The binder covers a surface of the Angustibacter Fe-S cluster assembly protein HesB made of exposed strands, a neighbouring helix and nearby loops. The structures and binding effects described here are computed predictions, with no laboratory measurement behind them.

Target sequence: MLTLTDQAVDVVRGLTQSPQAPEHAGLRLAPGGEGLELSVVSDPMPGDDVIDNEGVRVFVEPQASQLLEEQTLDASVTDGQVSFFLAGPAAQ

Starting minibinder: RIRIREKIEEARERGRFAPVLVPVDDEEELREYVEEELREYAEEEGYEIEYEDDAYIIYAVDEDGNRREVVRVSISFFEFGDILYGNISILAP

Folding the sequences together gives this model.
Amino acid sequence: MLTLTDQAVDVVRGLTQSPQAPEHAGLRLAPGGEGLELSVVSDPMPGDDVIDNEGVRVFVEPQASQLLEEQTLDASVTDGQVSFFLAGPAAQ
Amino acid sequence: RIRIREKIEEARERGRFAPVLVPVDDEEELREYVEEELREYAEEEGYEIEYEDDAYIIYAVDEDGNRREVVRVSISFFEFGDILYGNISILAP
């Protein structure tokens, strides 16, 4: 299961819980090529795994869950740019 | 202001994926900037770069001509809350 650092939770909260954001918004993680594609979406797609940390939501497309198993998502903000990082053992 | 080369090195050091989300006004301007940065990075390191299937793939090449993928970068765009975001996906296998 994907784990988020405290900083990643804070960053996702800022992206998804602004005054302009829909009430069910979350960060969506999906496969893109052989990597990971991120987007901010209003709702999960049917079948997405939902990670909910006290209202901060991350949606994981089912095909991405193997890539994200035992991984940790970290984040930082520099000059208004959000960067995410994955760390952890290689997926089996 | 996007520091693409720093993000590549962070991805290679810290983890396998380093997606970057940045608000943009102009998609083509971001694409041109990222491409220029990737080509310059590859040139300085002596790597080869290819563009295929909407992704830049950078290879290290040894003396025998064997290639090893070092990083893969793709760009996509989406709108959320009336803001256009560029998603720069960096994968360091």
């Amino acid at each position: 299961m994907l784990t988020l650092t405290d900083q990643a939770v804070d960053v996702v909260r800022g992206l998804t819980q602004s005054p302009q954001a829909p009430e069910h918004a979350g960060l969506r993680l999906a496969p893109g090529g052989e990597g990971l594609e991120l987007s901010v979406v209003s709702d999960p797609m049917p079948g997405d795994d939902v990670i909910d940390n006290e209202g901060v939501r991350v949606f994981v497309e089912p095909q991405a869950s193997q890539l994200l198993e035992e991984q940790t998502l970290d984040a930082s903000v520099t000059d208004g740019q959000v960067s995410f990082f994955l760390a952890g053992p290689a997926a089996q | 202001r996007i520091r693409i080369r720093e993000k590549i090195e962070e991805a290679r050091e810290r983890g396998r994926f380093a997606p970057v989300l940045v608000p943009v006004d102009d998609e083509e301007e971001l694409r041109e900037y990222v491409e220029e940065e990737l080509r310059e990075y590859a040139e300085e390191e002596g790597y080869e770069i290819e563009y295929e299937d909407d992704a830049y793939i950078i290879y290290a090449v040894d003396e025998d001509g064997n290639r090893r993928e070092v990083v893969r970068v793709s760009i996509s765009f989406f709108e959320f809350g009336d803001i256009l975001y560029g998603n720069i996906s960096i994968l360091a296998p």

Each candidate changes binder residues in the parent, the best design so far.

## Candidate 1: position 85

Tyr85, a strand residue with no steady target contact, changes to Trp. Predicted contact with the target strengthens, and this becomes the parent. Trp85 packs against Leu15 on the target's helix, probably because its larger ring reaches further.

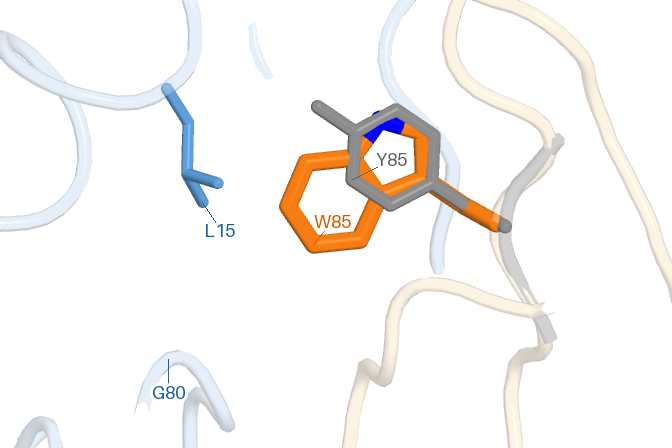
Tyr85 to Trp beside target Leu15 and Gly80, with the old side chain gray, the new one orange and target residues blue. In every panel, a dashed line is a polar contact in that particular model; the text goes by what most predictions agree on, which may be fewer bonds.

## Candidate 2: position 17

Phe17 changes to Arg. The Phe touches target Leu36, Leu38 and Leu86, and pairs backbones with Leu86. The variant is predicted to bind far more weakly, with no reliable placement on the target. This parent may depend on the ring's hydrophobic contacts.

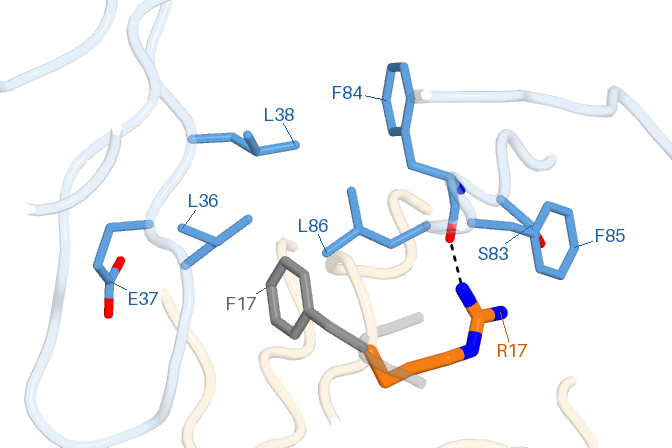
Phe17 to Arg, with target Leu36, Leu38 and Leu86.

## Candidate 3: position 19

Pro19, which touches target Leu38 and hydrogen-bonds to the Phe84 backbone, changes to Phe. This is expected to raise affinity greatly, and it is carried forward. Phe19 keeps those contacts and adds target Leu29, Leu36, Glu37 and Leu86. It likely fills hydrophobic space that proline leaves empty, while suiting a strand better.

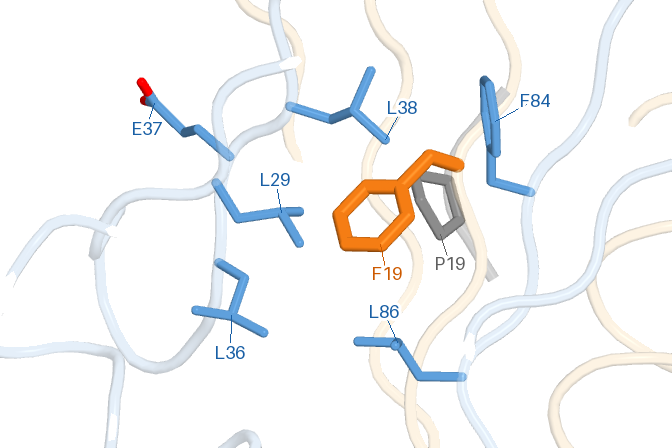
Pro19 to Phe among target Leu29, Leu36, Leu38, Phe84 and Leu86.

## Candidate 4: positions 3, 80 and 87

Arg3 changes to Tyr, Phe80 to Tyr and Asn87 to Ile. On the target, Arg3 grazes Gln81, Asn87 touches Leu38, and Phe80 lies against Thr16, Pro22, Ala25, Val40 and Val41. The candidate should come out behind the parent. Tyr3 hydrogen-bonds to target Asp79 and Tyr80 to the Leu15 backbone, while Ile87 stays on Leu38. Binder Phe19 loses target Leu29 and Leu86, which may outweigh the new bonds.

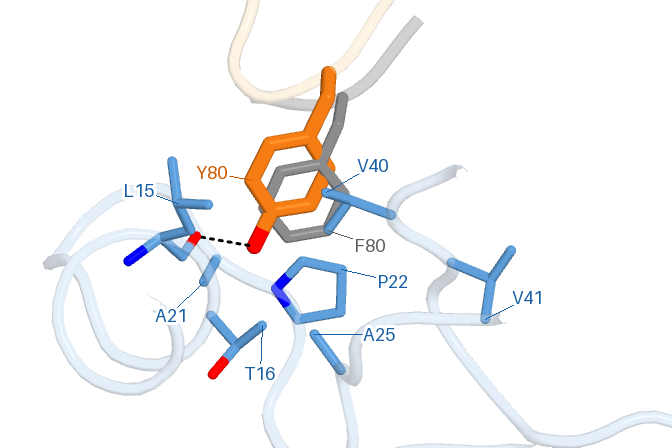
Phe80 to Tyr, with target Leu15, Thr16, Pro22 and Val40.

## Candidate 5: positions 19 and 91

Phe19 changes to Ile and Leu91 to Asn. Phe19 fills the hydrophobic patch around target Leu38, while Leu91 brushes target Glu34 and Gly35. Predicted binding weakens sharply. Ile19 keeps the backbone bond but packs only against target Leu36 and Leu38, and Asn91 remains marginal. The missing ring is the likelier cause, though the changes are not separated.

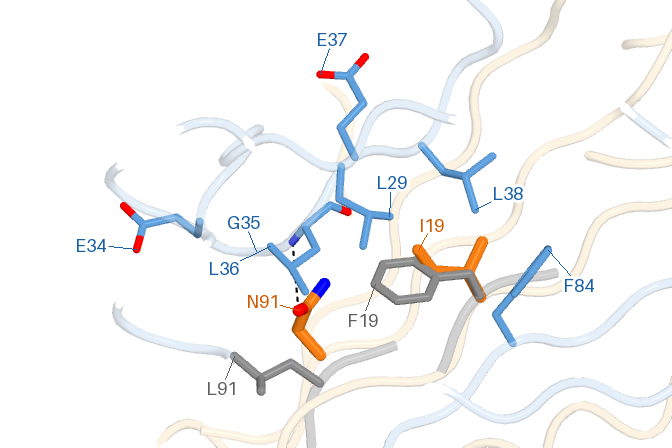
Phe19 to Ile and Leu91 to Asn, with target Glu34, Leu36, Leu38 and Phe84.

## Candidate 6: position 78

Phe78, resting on target Ser39 and Val40, changes to Tyr. The variant is computed to be a much weaker binder, and its position on the target is uncertain. The added hydroxyl may be awkward to accommodate against this strand.

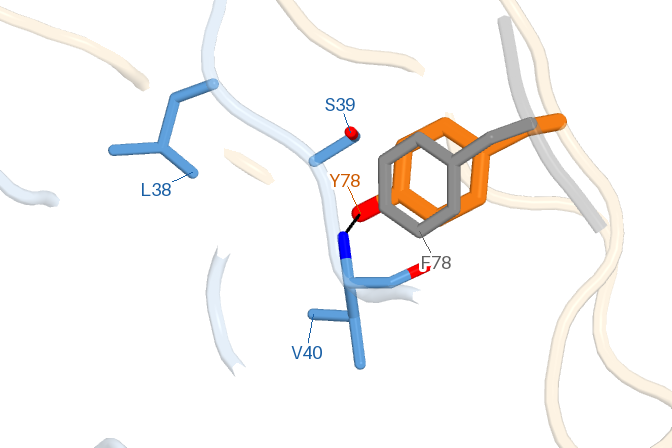
Phe78 to Tyr beside target Leu38, Ser39 and Val40.

## Candidate 7: position 7

Lys7, a helix residue hydrogen-bonded to target Ser83, changes to His. This is expected to leave affinity about intact, and the parent stays. His7 keeps the bond and touches target Phe85, which binder Arg14 no longer does. Either polar side chain seems adequate.

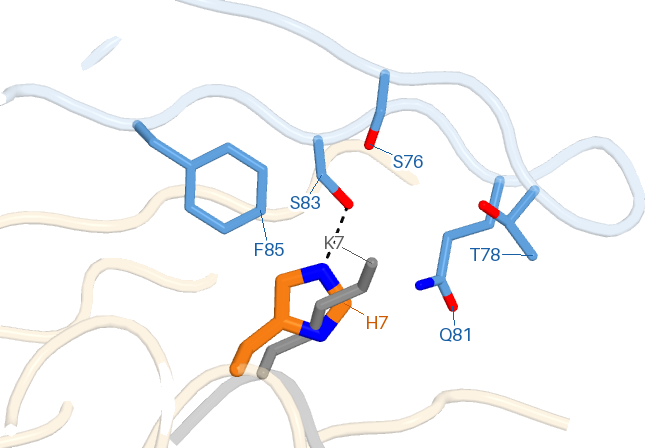
Lys7 to His near target Ser83 and Phe85.

## Candidate 8: positions 17, 85 and 91

Phe17 changes to Gln, Trp85 to Tyr and Leu91 to Val. On the target, Phe17 touches Gly35, Leu36 and Leu86, while Trp85 grazes Leu15 and Leu91 grazes Glu34 and Gly35. The candidate should come out level with the parent, which stays. Gln17 keeps the backbone pairing and hydrogen-bonds to the backbone of target Leu36, perhaps offsetting lost packing. Tyr85 has no steady contact, and Val91 remains marginal.

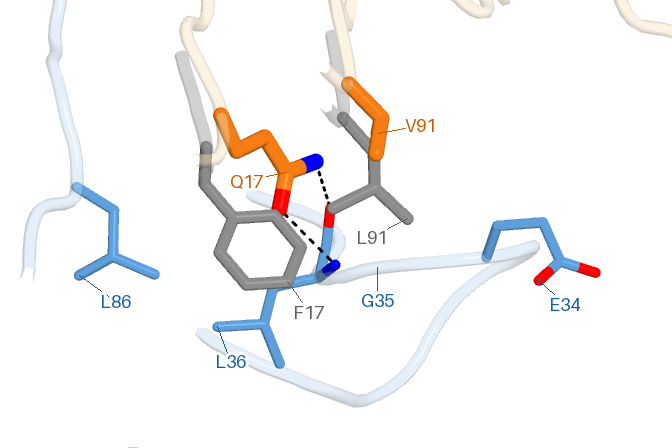
Phe17 to Gln and Leu91 to Val, with target Glu34, Gly35, Leu36 and Leu86.

## Candidate 9: position 91

Leu91, just within reach of target Glu34 and Gly35, changes to Asp. Predicted binding is essentially unchanged, and the parent stays. Asp91 makes the same faint contacts, so this position probably contributes little.

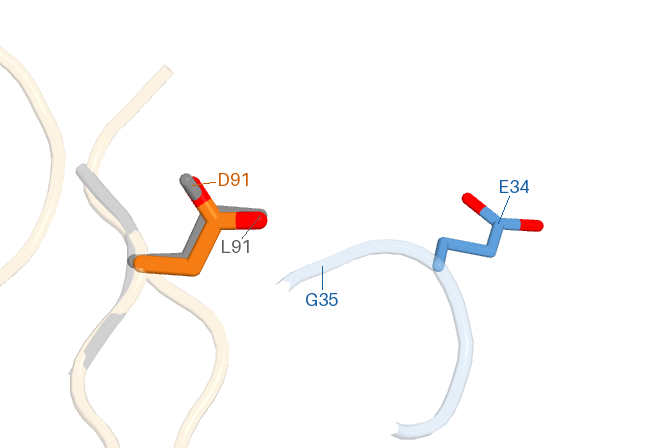
Leu91 to Asp near target Glu34 and Gly35.

## Candidate 10: position 21

Leu21 changes to Asp. The Leu packs against target Leu38 and Phe84 and pairs backbones with Val82. The variant is predicted to bind far more weakly, and no dependable complex emerges. Burying a carboxylate among hydrophobic side chains is probably costly.

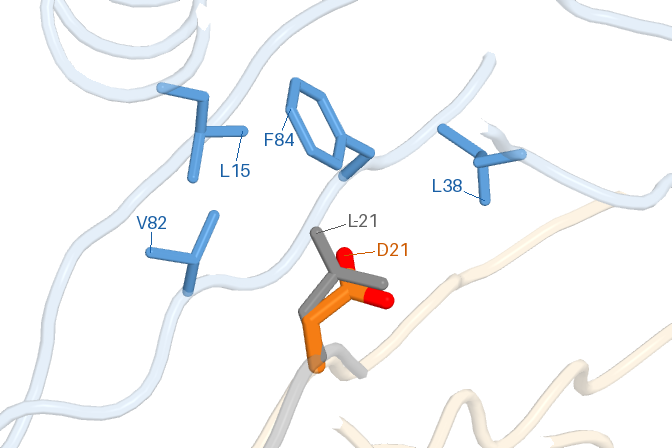
Leu21 to Asp, with target Leu15, Leu38, Val82 and Phe84.

## Candidate 11: positions 17 and 81

Phe17, on target Gly35, Leu36 and Leu86, changes to Arg, and Gly81, a loop residue without steady contact, changes to Val. The pair is expected to raise affinity and is carried forward. Arg17 retains target Leu36, Leu86 and the backbone pairing, while Val81 reaches target Gln20 and Ala21. Unlike in candidate 2, Arg is tolerated, perhaps because binder Phe19 and Val81 now supply extra packing.

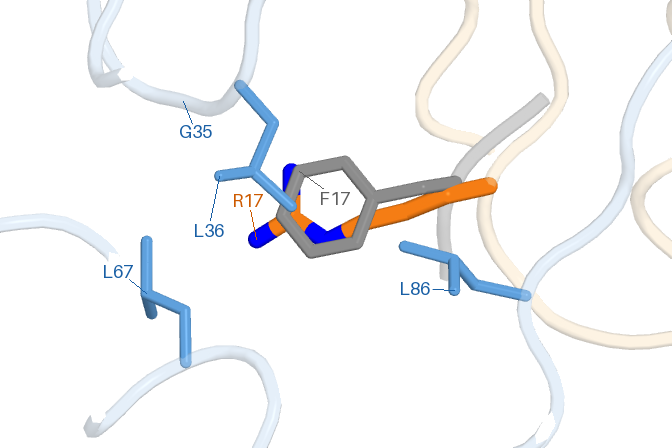
Phe17 to Arg, with target Gly35, Leu36 and Leu86.

## Candidate 12: positions 10, 80 and 87

Glu10 changes to Leu, Phe80 to Met and Asn87 to Lys. On the target, Glu10 touches Phe85, Phe80 lies between the Pro22 loop and Val40, and Asn87 grazes Glu37 and Leu38. The candidate should fall far behind the parent. The binder shifts, with Leu10 still on target Phe85 and Lys87 bonded to the Leu36 backbone. Met80 touches target Leu15, Ser39 and Val40 but leaves the loop, a plausible part of the loss.

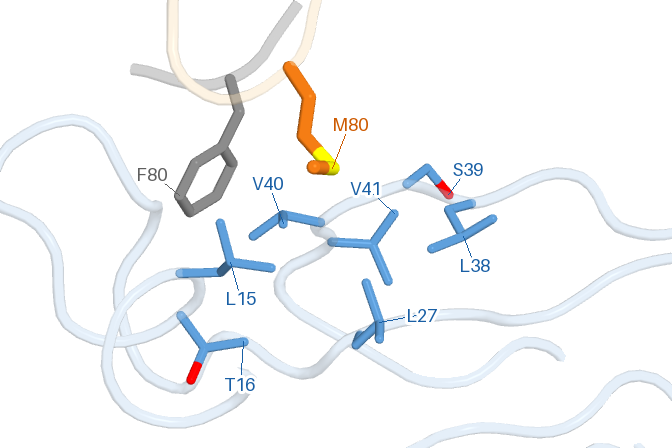
Phe80 to Met, with target Leu15, Thr16, Ser39 and Val40.

## Candidate 13: positions 10, 76 and 78

Glu10 changes to Phe, and both Ser76 and Phe78 to Tyr. On the target, Glu10 touches Phe85, Ser76 touches Glu37, and Phe78 touches Ser39 and Val40. Predicted binding weakens greatly. Phe10 stays on target Phe85, and the tyrosines hydrogen-bond to the backbone at Leu38 and Val40. However, binder Arg14, Phe19 and Phe80 each lose packing, so the extra bulk may unsettle the fit.

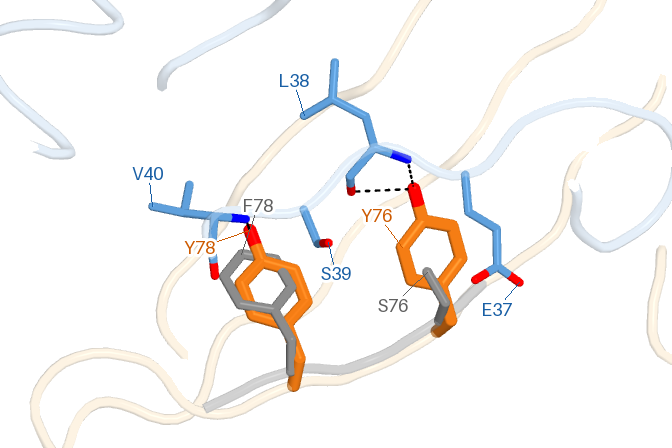
Ser76 to Tyr and Phe78 to Tyr along target Glu37 to Val40.

## Candidate 14: positions 2 and 17

Ile2, which brushes target Gln81, changes to Asn, and Arg17, on target Leu36 and Leu86, returns to Phe. The variant is computed to be much the weaker binder. Asn2 has no steady contact, Phe17 regains target Gly35, and the binder shifts. Earlier parents carry Phe17, and these contacts do not explain the drop.

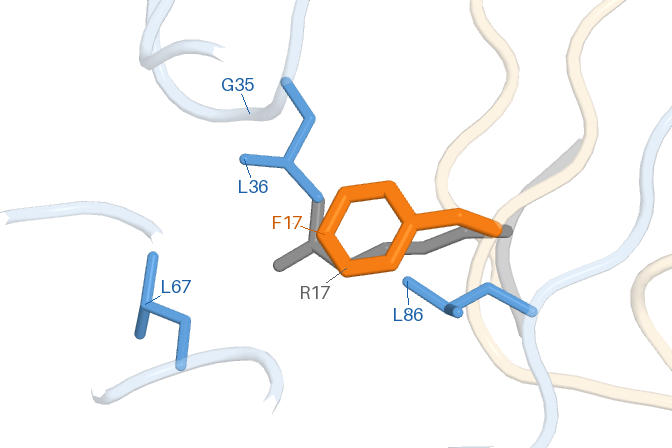
Arg17 to Phe, with target Gly35, Leu36 and Leu86.

## Candidate 15: positions 13, 55 and 87

Glu13 changes to Asp, Ala55 to Val and Asn87 to Val. Only Asn87 has any steady contact, lightly touching target Glu37 and Leu38. The combination is expected to raise affinity and becomes the parent. Val55 reaches target Gly33, Val87 grazes Leu38, and Asp13 stays clear. Binder Arg17 takes over from Arg72 in a salt bridge with target Glu34, and binder Leu21 gains a hydrogen bond to target Gln81. Valines may steady their strands, but no single change can be credited.

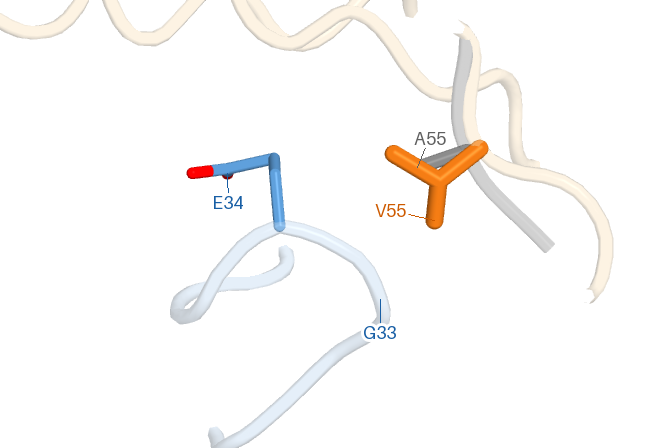
Ala55 to Val beside target Gly33 and Glu34.

## Candidate 16: positions 2, 26 and 54

Ile2, faintly touching target Gln81, changes to Leu. Two loop residues without steady contacts also change, Asp26 to Ser and Asp54 to Gly. The candidate should come out far behind the parent. Leu2 packs against target Gln81, while Ser26 and Gly54 stay clear. Binder Arg17 loses its salt bridge and Leu21 its bond to target Gln81, possibly through altered loop shapes.

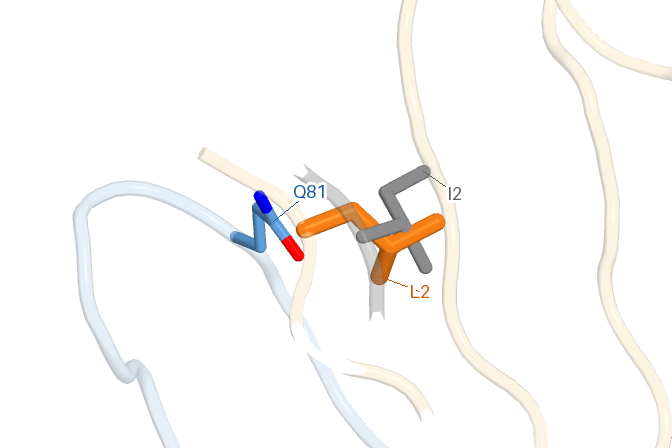
Ile2 to Leu beside target Gln81.

## Candidate 17: position 64

Asp64, a loop residue with no steady target contact, changes to Asn. Predicted binding stays about the same, and the parent is kept. Asn64 also lies off the interface, which likely explains the tolerance, although binder Leu21 loses its bond to target Gln81.

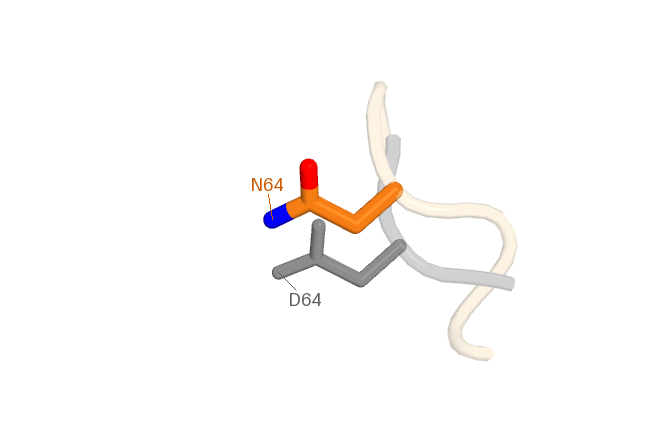
Asp64 to Asn, with no target residue close enough to draw.

## What the predictions favor

The best design is candidate 15, predicted to bind far better than the start, with a confidently modelled interface. It carries Asp13, Arg17, Phe19, Val55, Val81, Trp85 and Val87.

Final sequence: RIRIREKIEEARDRGRRAFVLVPVDDEEELREYVEEELREYAEEEGYEIEYEDDVYIIYAVDEDGNRREVVRVSISFFEFVDILWGVISILAP

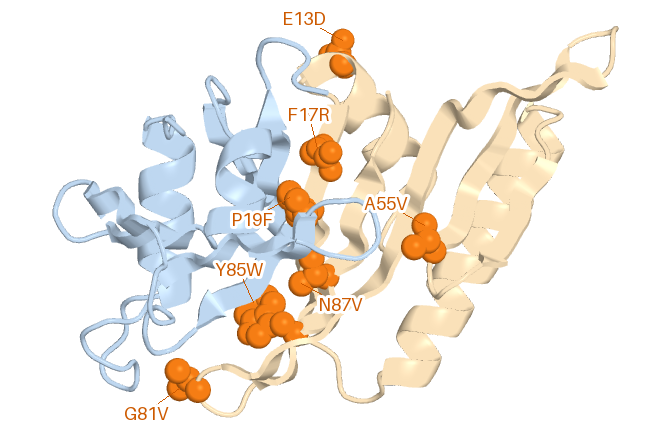
The final complex, with the target pale blue, the binder pale orange and side chains that differ from the start as orange spheres.

The predictions favor a binder strand whose positions 17, 19 and 21 pair with the backbone of target Leu86, Phe84 and Val82. Position 19 prefers a large aromatic ring and position 21 a hydrophobic side chain, together covering target Leu38 and Phe84. Position 17 depends on context: with Phe19 present, designs carrying Gln or Arg can hold up, and Arg can reach target Glu34.

Alongside, the predictions favor binder Phe78 on target Ser39 and Val40, Phe80 against the Pro22 loop, and Trp85 on Leu15. Val81 and Val55 extend the nonpolar contact, though each arrives with other changes. On the binder's helix, Lys or His at position 7 suits target Ser83, and Arg14 pairs with target Asp74.

The models argue against Asp at binder position 21 and Tyr at 78. Less certainly, they also disfavor shrinking Phe19 or replacing Phe80 or Ile2. New hydrogen bonds appear to be a poor trade when they cost hydrophobic packing at the centre of this surface.